A two-helix minibinder against a cyanobacterial DUF3134 protein

The surface this binder covers on its target, a DUF3134 domain-containing protein from Cyanobacteriota, is formed mainly by two helical stretches. Aromatic and aliphatic side chains run along them, with charged and small polar residues nearby and loops at the ends.

The target sequence is: MTNPNFLTVKHPYHGRLDPNHPEALLFDANLQEFAQKVGYISCLETSGKLPPDIAFQEVEELWEKLKDASQSLGLESPDDHH

The starting binder, 64 residues long, is: MKKKKKSKKDLEKYVIEVFIYIAKIIEELSELLSEGKISKEDLKLPFRFVEMLLKKVRKALRKQ

The predicted pose of the binder on its target:
Amino acid sequence: MTNPNFLTVKHPYHGRLDPNHPEALLFDANLQEFAQKVGYISCLETSGKLPPDIAFQEVEELWEKLKDASQSLGLESPDDHH
Amino acid sequence: MKKKKKSKKDLEKYVIEVFIYIAKIIEELSELLSEGKISKEDLKLPFRFVEMLLKKVRKALRKQ
């Protein structure tokens, strides 16, 4: 029986997401995707190619997807402060 | 709408500026997370802040 991984420091503080937690890598990718898509939408809006109400609708949809991803990664919901 | 004649261009600029700000917030959170400077728990307050910003934009657009 070998259970050393609780005591191992196999990922010293290195500023990179832990590869043993692939859910965090996926979430970081979702953060980057959201930021890139919102930035693109703002560019379309700036150039007059996208009305602000439609741009907001698209940003809202992207935000809801990001929140769904955060829940699947175990980010605490507002209810956990009971 | 109160004093709305000038606010249509202000509204469009406001929406654009908020989106740029939100994107920058999320980019910085991603960078900090990947560098190990924050944890996923640290995302709660910034996410509430982004959601508040989106609610403000929604309210502003509904006054249009």

All the structures and binding outcomes described here come from computation, and none has been measured.

At the start, the binder's first helix lays Phe19, Ile22, Ala23 and Ile26 against a target patch that includes Leu31, Phe34, Ala35 and Val38. Its second helix brings Phe47, Val50, Leu54 and Val57 to the region around the target's Trp63 and Phe56. Each design makes one substitution in the template, meaning the best binder so far, and is compared with it.

E12I, in the first helix, is predicted to bind much more weakly. The binder's Glu12 rests against the target's Pro52, and isoleucine keeps that contact while also reaching Phe56. However, the binder shifts: its Val15 leaves the target's Glu45 and Pro52 for Phe56, and its Ile16 trades the target's Glu45 for Ser42. The added hydrophobic group may draw the helix into a poorer position. The template keeps Glu12.

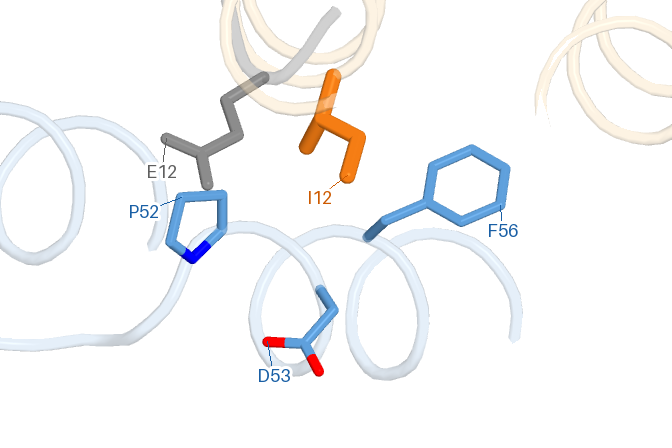
E12I with the old binder laid onto the new pose, showing the old side chain in gray, the new one in orange and the target's Pro52, Asp53 and Phe56 in blue. These views use one predicted model apiece and draw its polar contacts as dashes; only those that persist from model to model count as bonds in the text.

E51D, in the second helix, is predicted to be harmless. The binder's Glu51 forms a salt bridge with the target's Lys67 but also lies near the like charge of its Glu64. The shorter aspartate keeps the bridge, avoids Glu64 and hydrogen bonds to the target's Trp63, while giving up the packing against Lys67. These changes may cancel out, and with no gain the substitution is not kept.

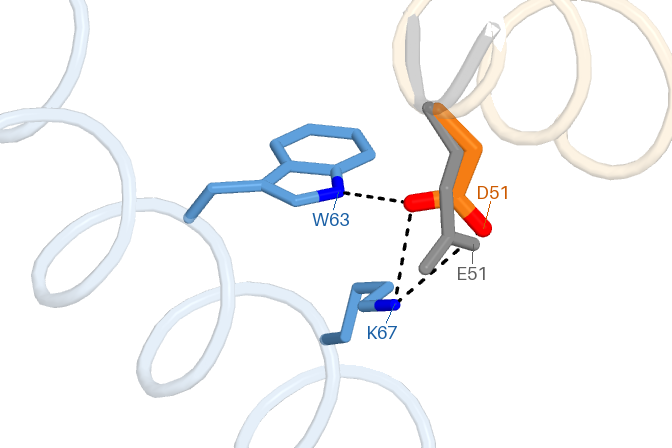
E51D beside the target's Trp63 and Lys67, with the old binder superimposed on the new pose.

With R48L, predicted binding stays about the same. Neither arginine nor leucine makes a lasting contact with the target from this second-helix position, so there is apparently little to lose or gain. The template is unchanged.

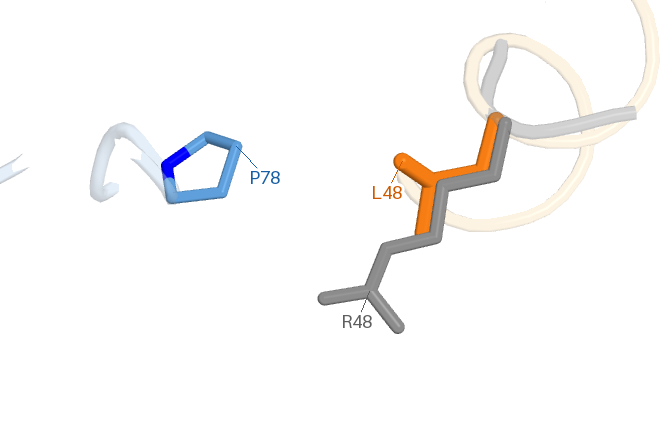
R48L, shown with the target's Pro78.

The I22F design is predicted to bind far more weakly. Ile22, on the binder's first helix, sits against the target's Phe34. With phenylalanine there, no reliable arrangement of the complex emerges, so there are no new contacts to inspect. Both residues are hydrophobic, which points to size and shape: a rigid ring probably cannot fit where the isoleucine does. Ile22 stays.

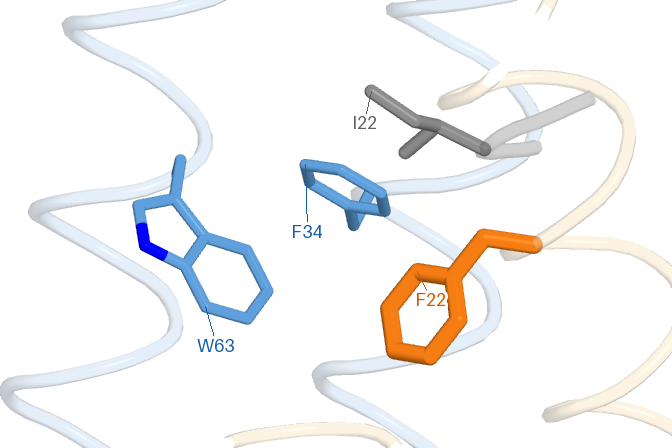
I22F, with the target's Phe34 and Trp63.

R58L, late in the second helix, makes no appreciable difference to predicted binding. The binder's Arg58 lies against the target's Phe56 and forms a salt bridge with its Glu60, whereas leucine only touches Glu60. Some first-helix contacts also rearrange, with the binder's Glu12 and Val15 reaching the target's Phe56. The salt bridge seems to be worth little, as is common when water competes for the charges. The template retains arginine.

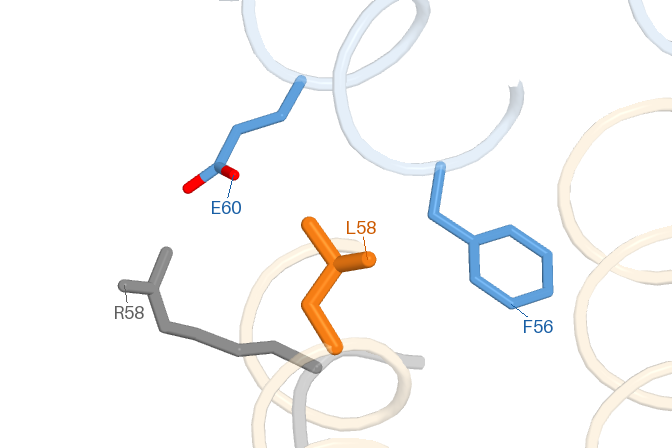
R58L near the target's Phe56 and Glu60.

S30A, toward the end of the first helix, is predicted to be neutral. The binder's Ser30 hydrogen bonds to the target's Asp28 and touches its Leu31. Alanine keeps the Leu31 contact but has no hydroxyl to offer, and the binder's Leu33 now meets Asp28. Either the hydrogen bond contributes little or the new packing makes up for it. Ser30 remains in the template.

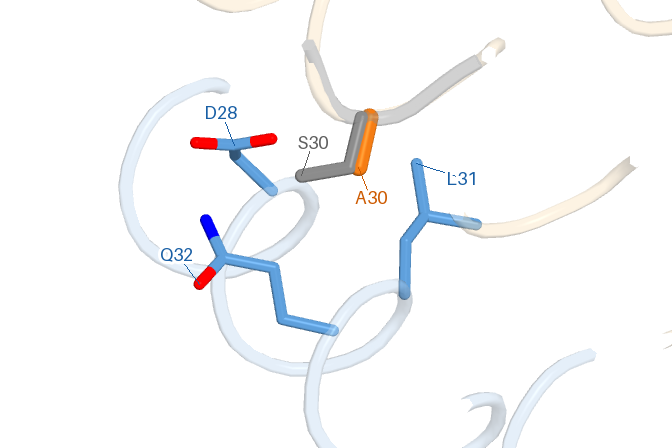
S30A, with the target's Asp28, Leu31 and Gln32.

A turn earlier on that helix, I26L is predicted to be harmful. The binder's Ile26 fits among the target's Leu31, Phe34 and Ala35. Leucine loses Ala35, and farther away the binder's Val15 parts from the target's Pro52. The two side chains have essentially the same volume, so the likely difference is branching: isoleucine carries its bulk nearer the backbone, which may fill this spot better. The substitution is dropped.

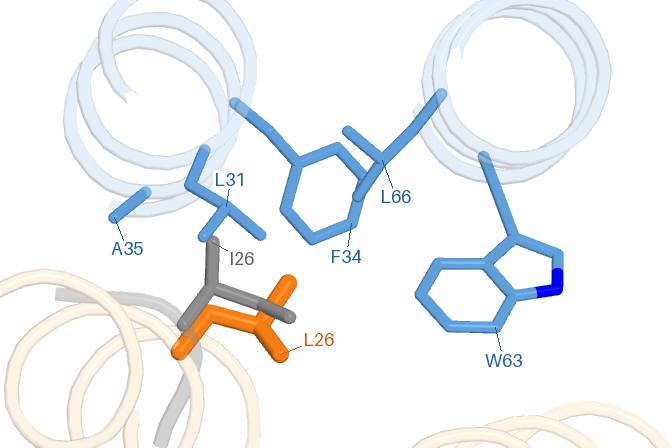
I26L among the target's Leu31, Phe34, Ala35, Trp63 and Leu66.

The R58K design is predicted to bind about as tightly as the template. Lysine does what arginine does here, resting on the target's Phe56 and pairing with its Glu60. One long, positive side chain appears to stand in for the other, and the template does not change.

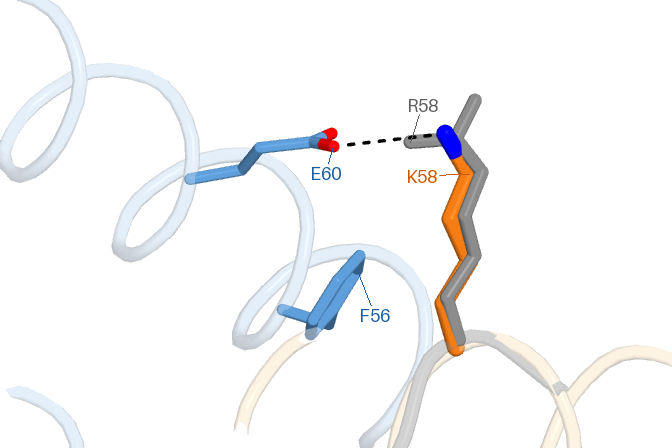
R58K beside the target's Phe56 and Glu60.

For L54Q, the prediction is much weaker binding. Leu54, on the binder's second helix, spans the target's Phe56 and Trp63, and the glutamine variant cannot be placed on the target with any certainty. An amide between those rings would presumably have to shed its water without finding good hydrogen-bonding partners in return. Leucine is retained.

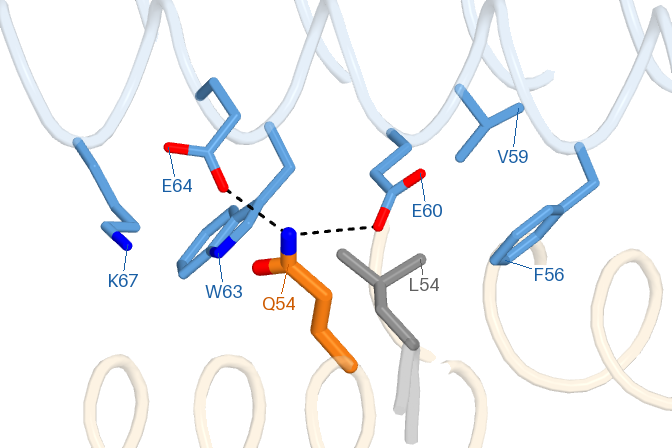
L54Q, with the target's Phe56, Val59, Glu60, Trp63, Glu64 and Lys67.

R58N is predicted to be harmless. Asparagine still touches the target's Phe56 but, being uncharged, loses the salt bridge to Glu60. Meanwhile the binder's Glu51 is no longer close to the target's Glu64. Since leucine, lysine and asparagine all do about as well as arginine, position 58 seems to need neither charge nor length. This substitution is not carried forward.

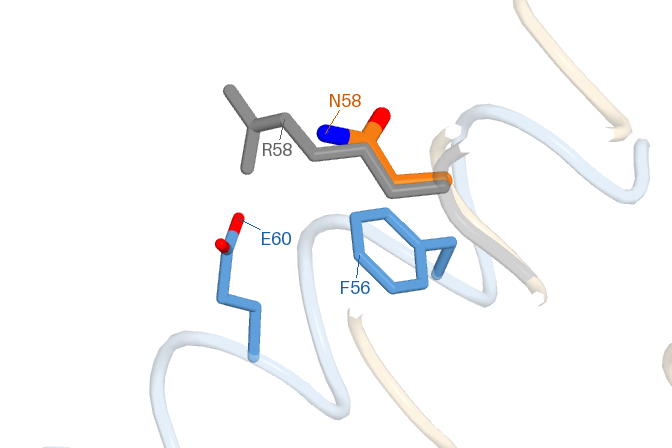
R58N alongside the target's Phe56 and Glu60.

V50D, in the middle of the second helix, is predicted to be very harmful. The binder's Val50 sits against the target's Trp63, and with aspartate there is no trustworthy model of the complex. Burying a carboxylate against an indole ring is usually costly, and aspartate is also a poor helix former, so either effect could contribute. The template keeps valine.

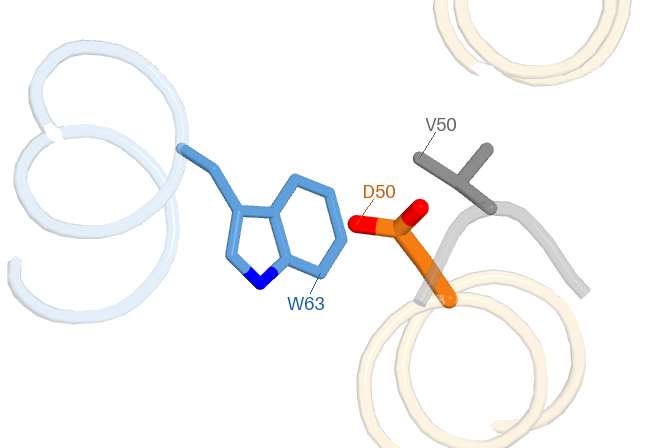
V50D next to the target's Trp63.

R48D is predicted to have no real effect on binding. Like the arginine it replaces, aspartate makes no consistent contact with the target. Reversing the charge matters as little as the earlier leucine did, which suggests that this binder position lies outside the working interface. Arg48 remains in the template.

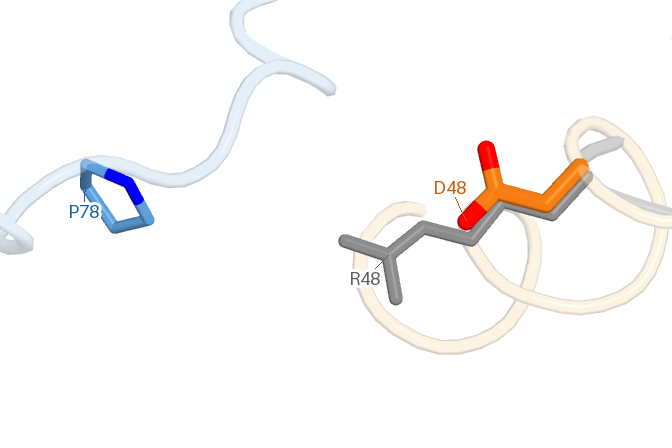
R48D, drawn with the target's Pro78.

I38A, in the loop between the binder's helices, is predicted to bind more tightly. Ile38 has no persistent contact with the target, whereas Ala38 makes a main-chain hydrogen bond with the main chain of the target's Leu17, itself in a loop. Other contacts appear too: the binder's Leu33, Lys40 and Phe47 meet the target's Asp28, Leu17 and Ser70, respectively. The alanine side chain takes no part in the hydrogen bond, so the benefit probably comes from removing bulk and letting the loops settle together. This design becomes the template.

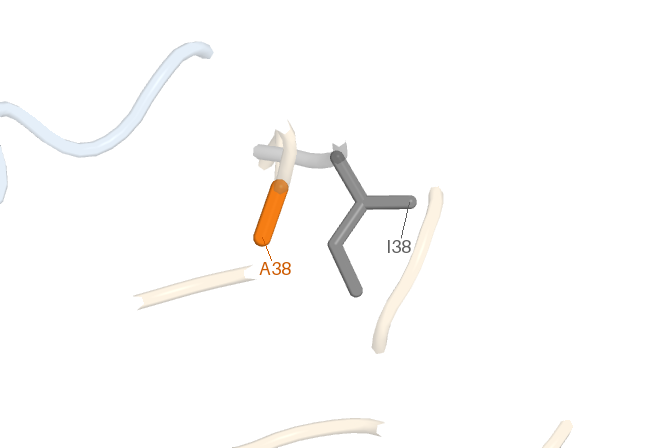
I38A in the binder, with no target residue near enough to be drawn.

On that template, V57F is predicted to bind more weakly. Val57, near the end of the binder's second helix, touches the target's Phe56. Phenylalanine finds no further partner, and the binder's Leu61 loses the target's Pro52, although its Phe19 picks up the target's Ser42. The larger ring may prop the end of the helix away from the surface. Val57 stays.

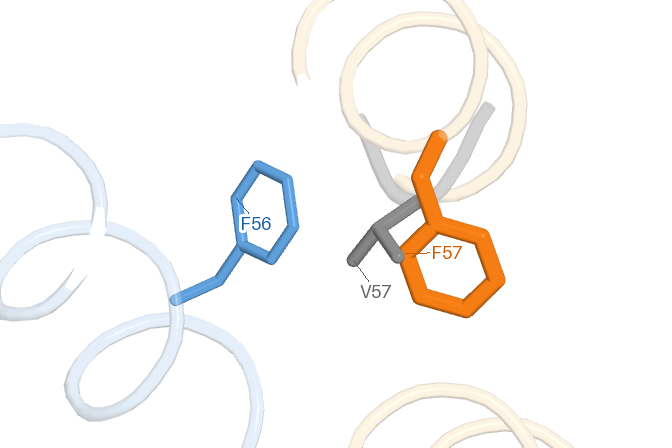
V57F, shown with the target's Phe56.

S39T leaves predicted binding essentially unchanged. In the template, the binder's loop residue Ser39 touches the target's Gly15 and Arg16, and threonine keeps only Arg16. The binder's Leu43 gains the target's Leu17, while its Glu51 stops packing against the target's Lys67. These small exchanges seem to balance, and serine is kept.

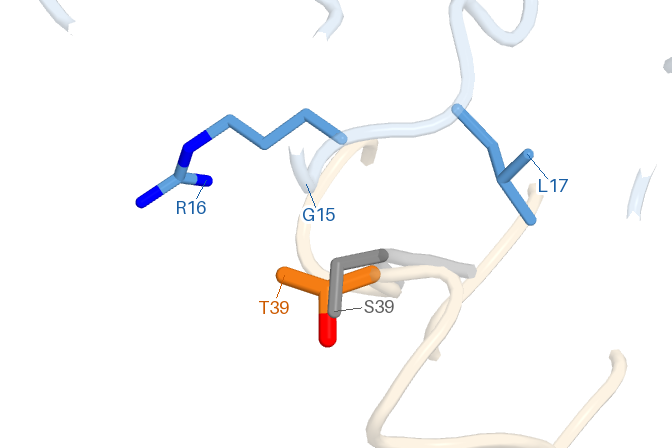
S39T near the target's Gly15, Arg16 and Leu17.

I16G, in the first helix, is predicted to be helpful. The binder's Ile16 lies against the target's Glu45 and Thr46, a polar setting for a hydrophobic group. With glycine, the backbone itself hydrogen bonds to the target's Ser42 and Glu45. The binder's Phe19 and Ile20 also reach Ser42, and its Glu12 reaches Glu45. At the other end of the interface, the binder's Lys40, Leu43 and Phe47 lose the target's Leu17, Leu75 and Phe27, respectively. Glycine usually destabilizes a helix, but here a closer approach appears to outweigh both that cost and the lost contacts. The substitution is kept.

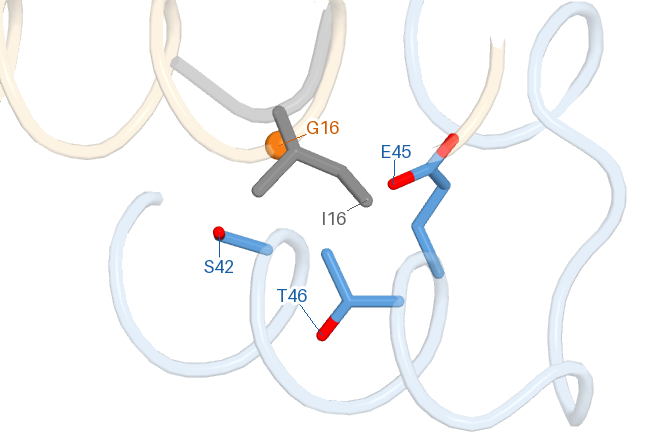
I16G beside the target's Ser42, Glu45 and Thr46.

The best design overall is I38A+I16G, which is predicted to bind more tightly than the starting binder and has a confidently modelled interface.

Its sequence is: MKKKKKSKKDLEKYVGEVFIYIAKIIEELSELLSEGKASKEDLKLPFRFVEMLLKKVRKALRKQ

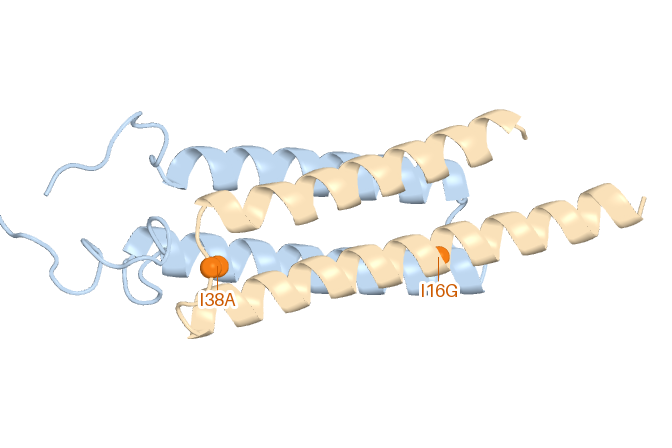
The whole final complex, with the target in pale blue, the binder in pale orange and the I38A+I16G substitutions as orange spheres.

For this target, the predictions favor a closely fitted hydrophobic face on both binder helices. On the first, Ile22 and Ile26 cover the target's Phe34 and its neighbors, and shape appears to matter, since phenylalanine at 22 is very costly and even leucine at 26 does worse. On the second, Val50, Leu54 and Val57 supply modest aliphatic groups for the target's Trp63 and Phe56. The predictions argue against a charge at 50, an amide at 54 and a bulky ring at 57. The binder's Phe19 and Phe47 also make broad contacts, although no design tests them. Glutamate is strongly preferred to isoleucine at 12, so adding hydrophobic surface at the edge is no sure gain.

The binder's positions 30, 39, 48, 51 and 58 tolerate every substitution tried but profit from none. The predicted gains come instead from smaller residues, glycine at 16 and alanine at 38, which appear to let the binder's backbone come close enough to hydrogen bond with the target's Ser42, Glu45 and Leu17.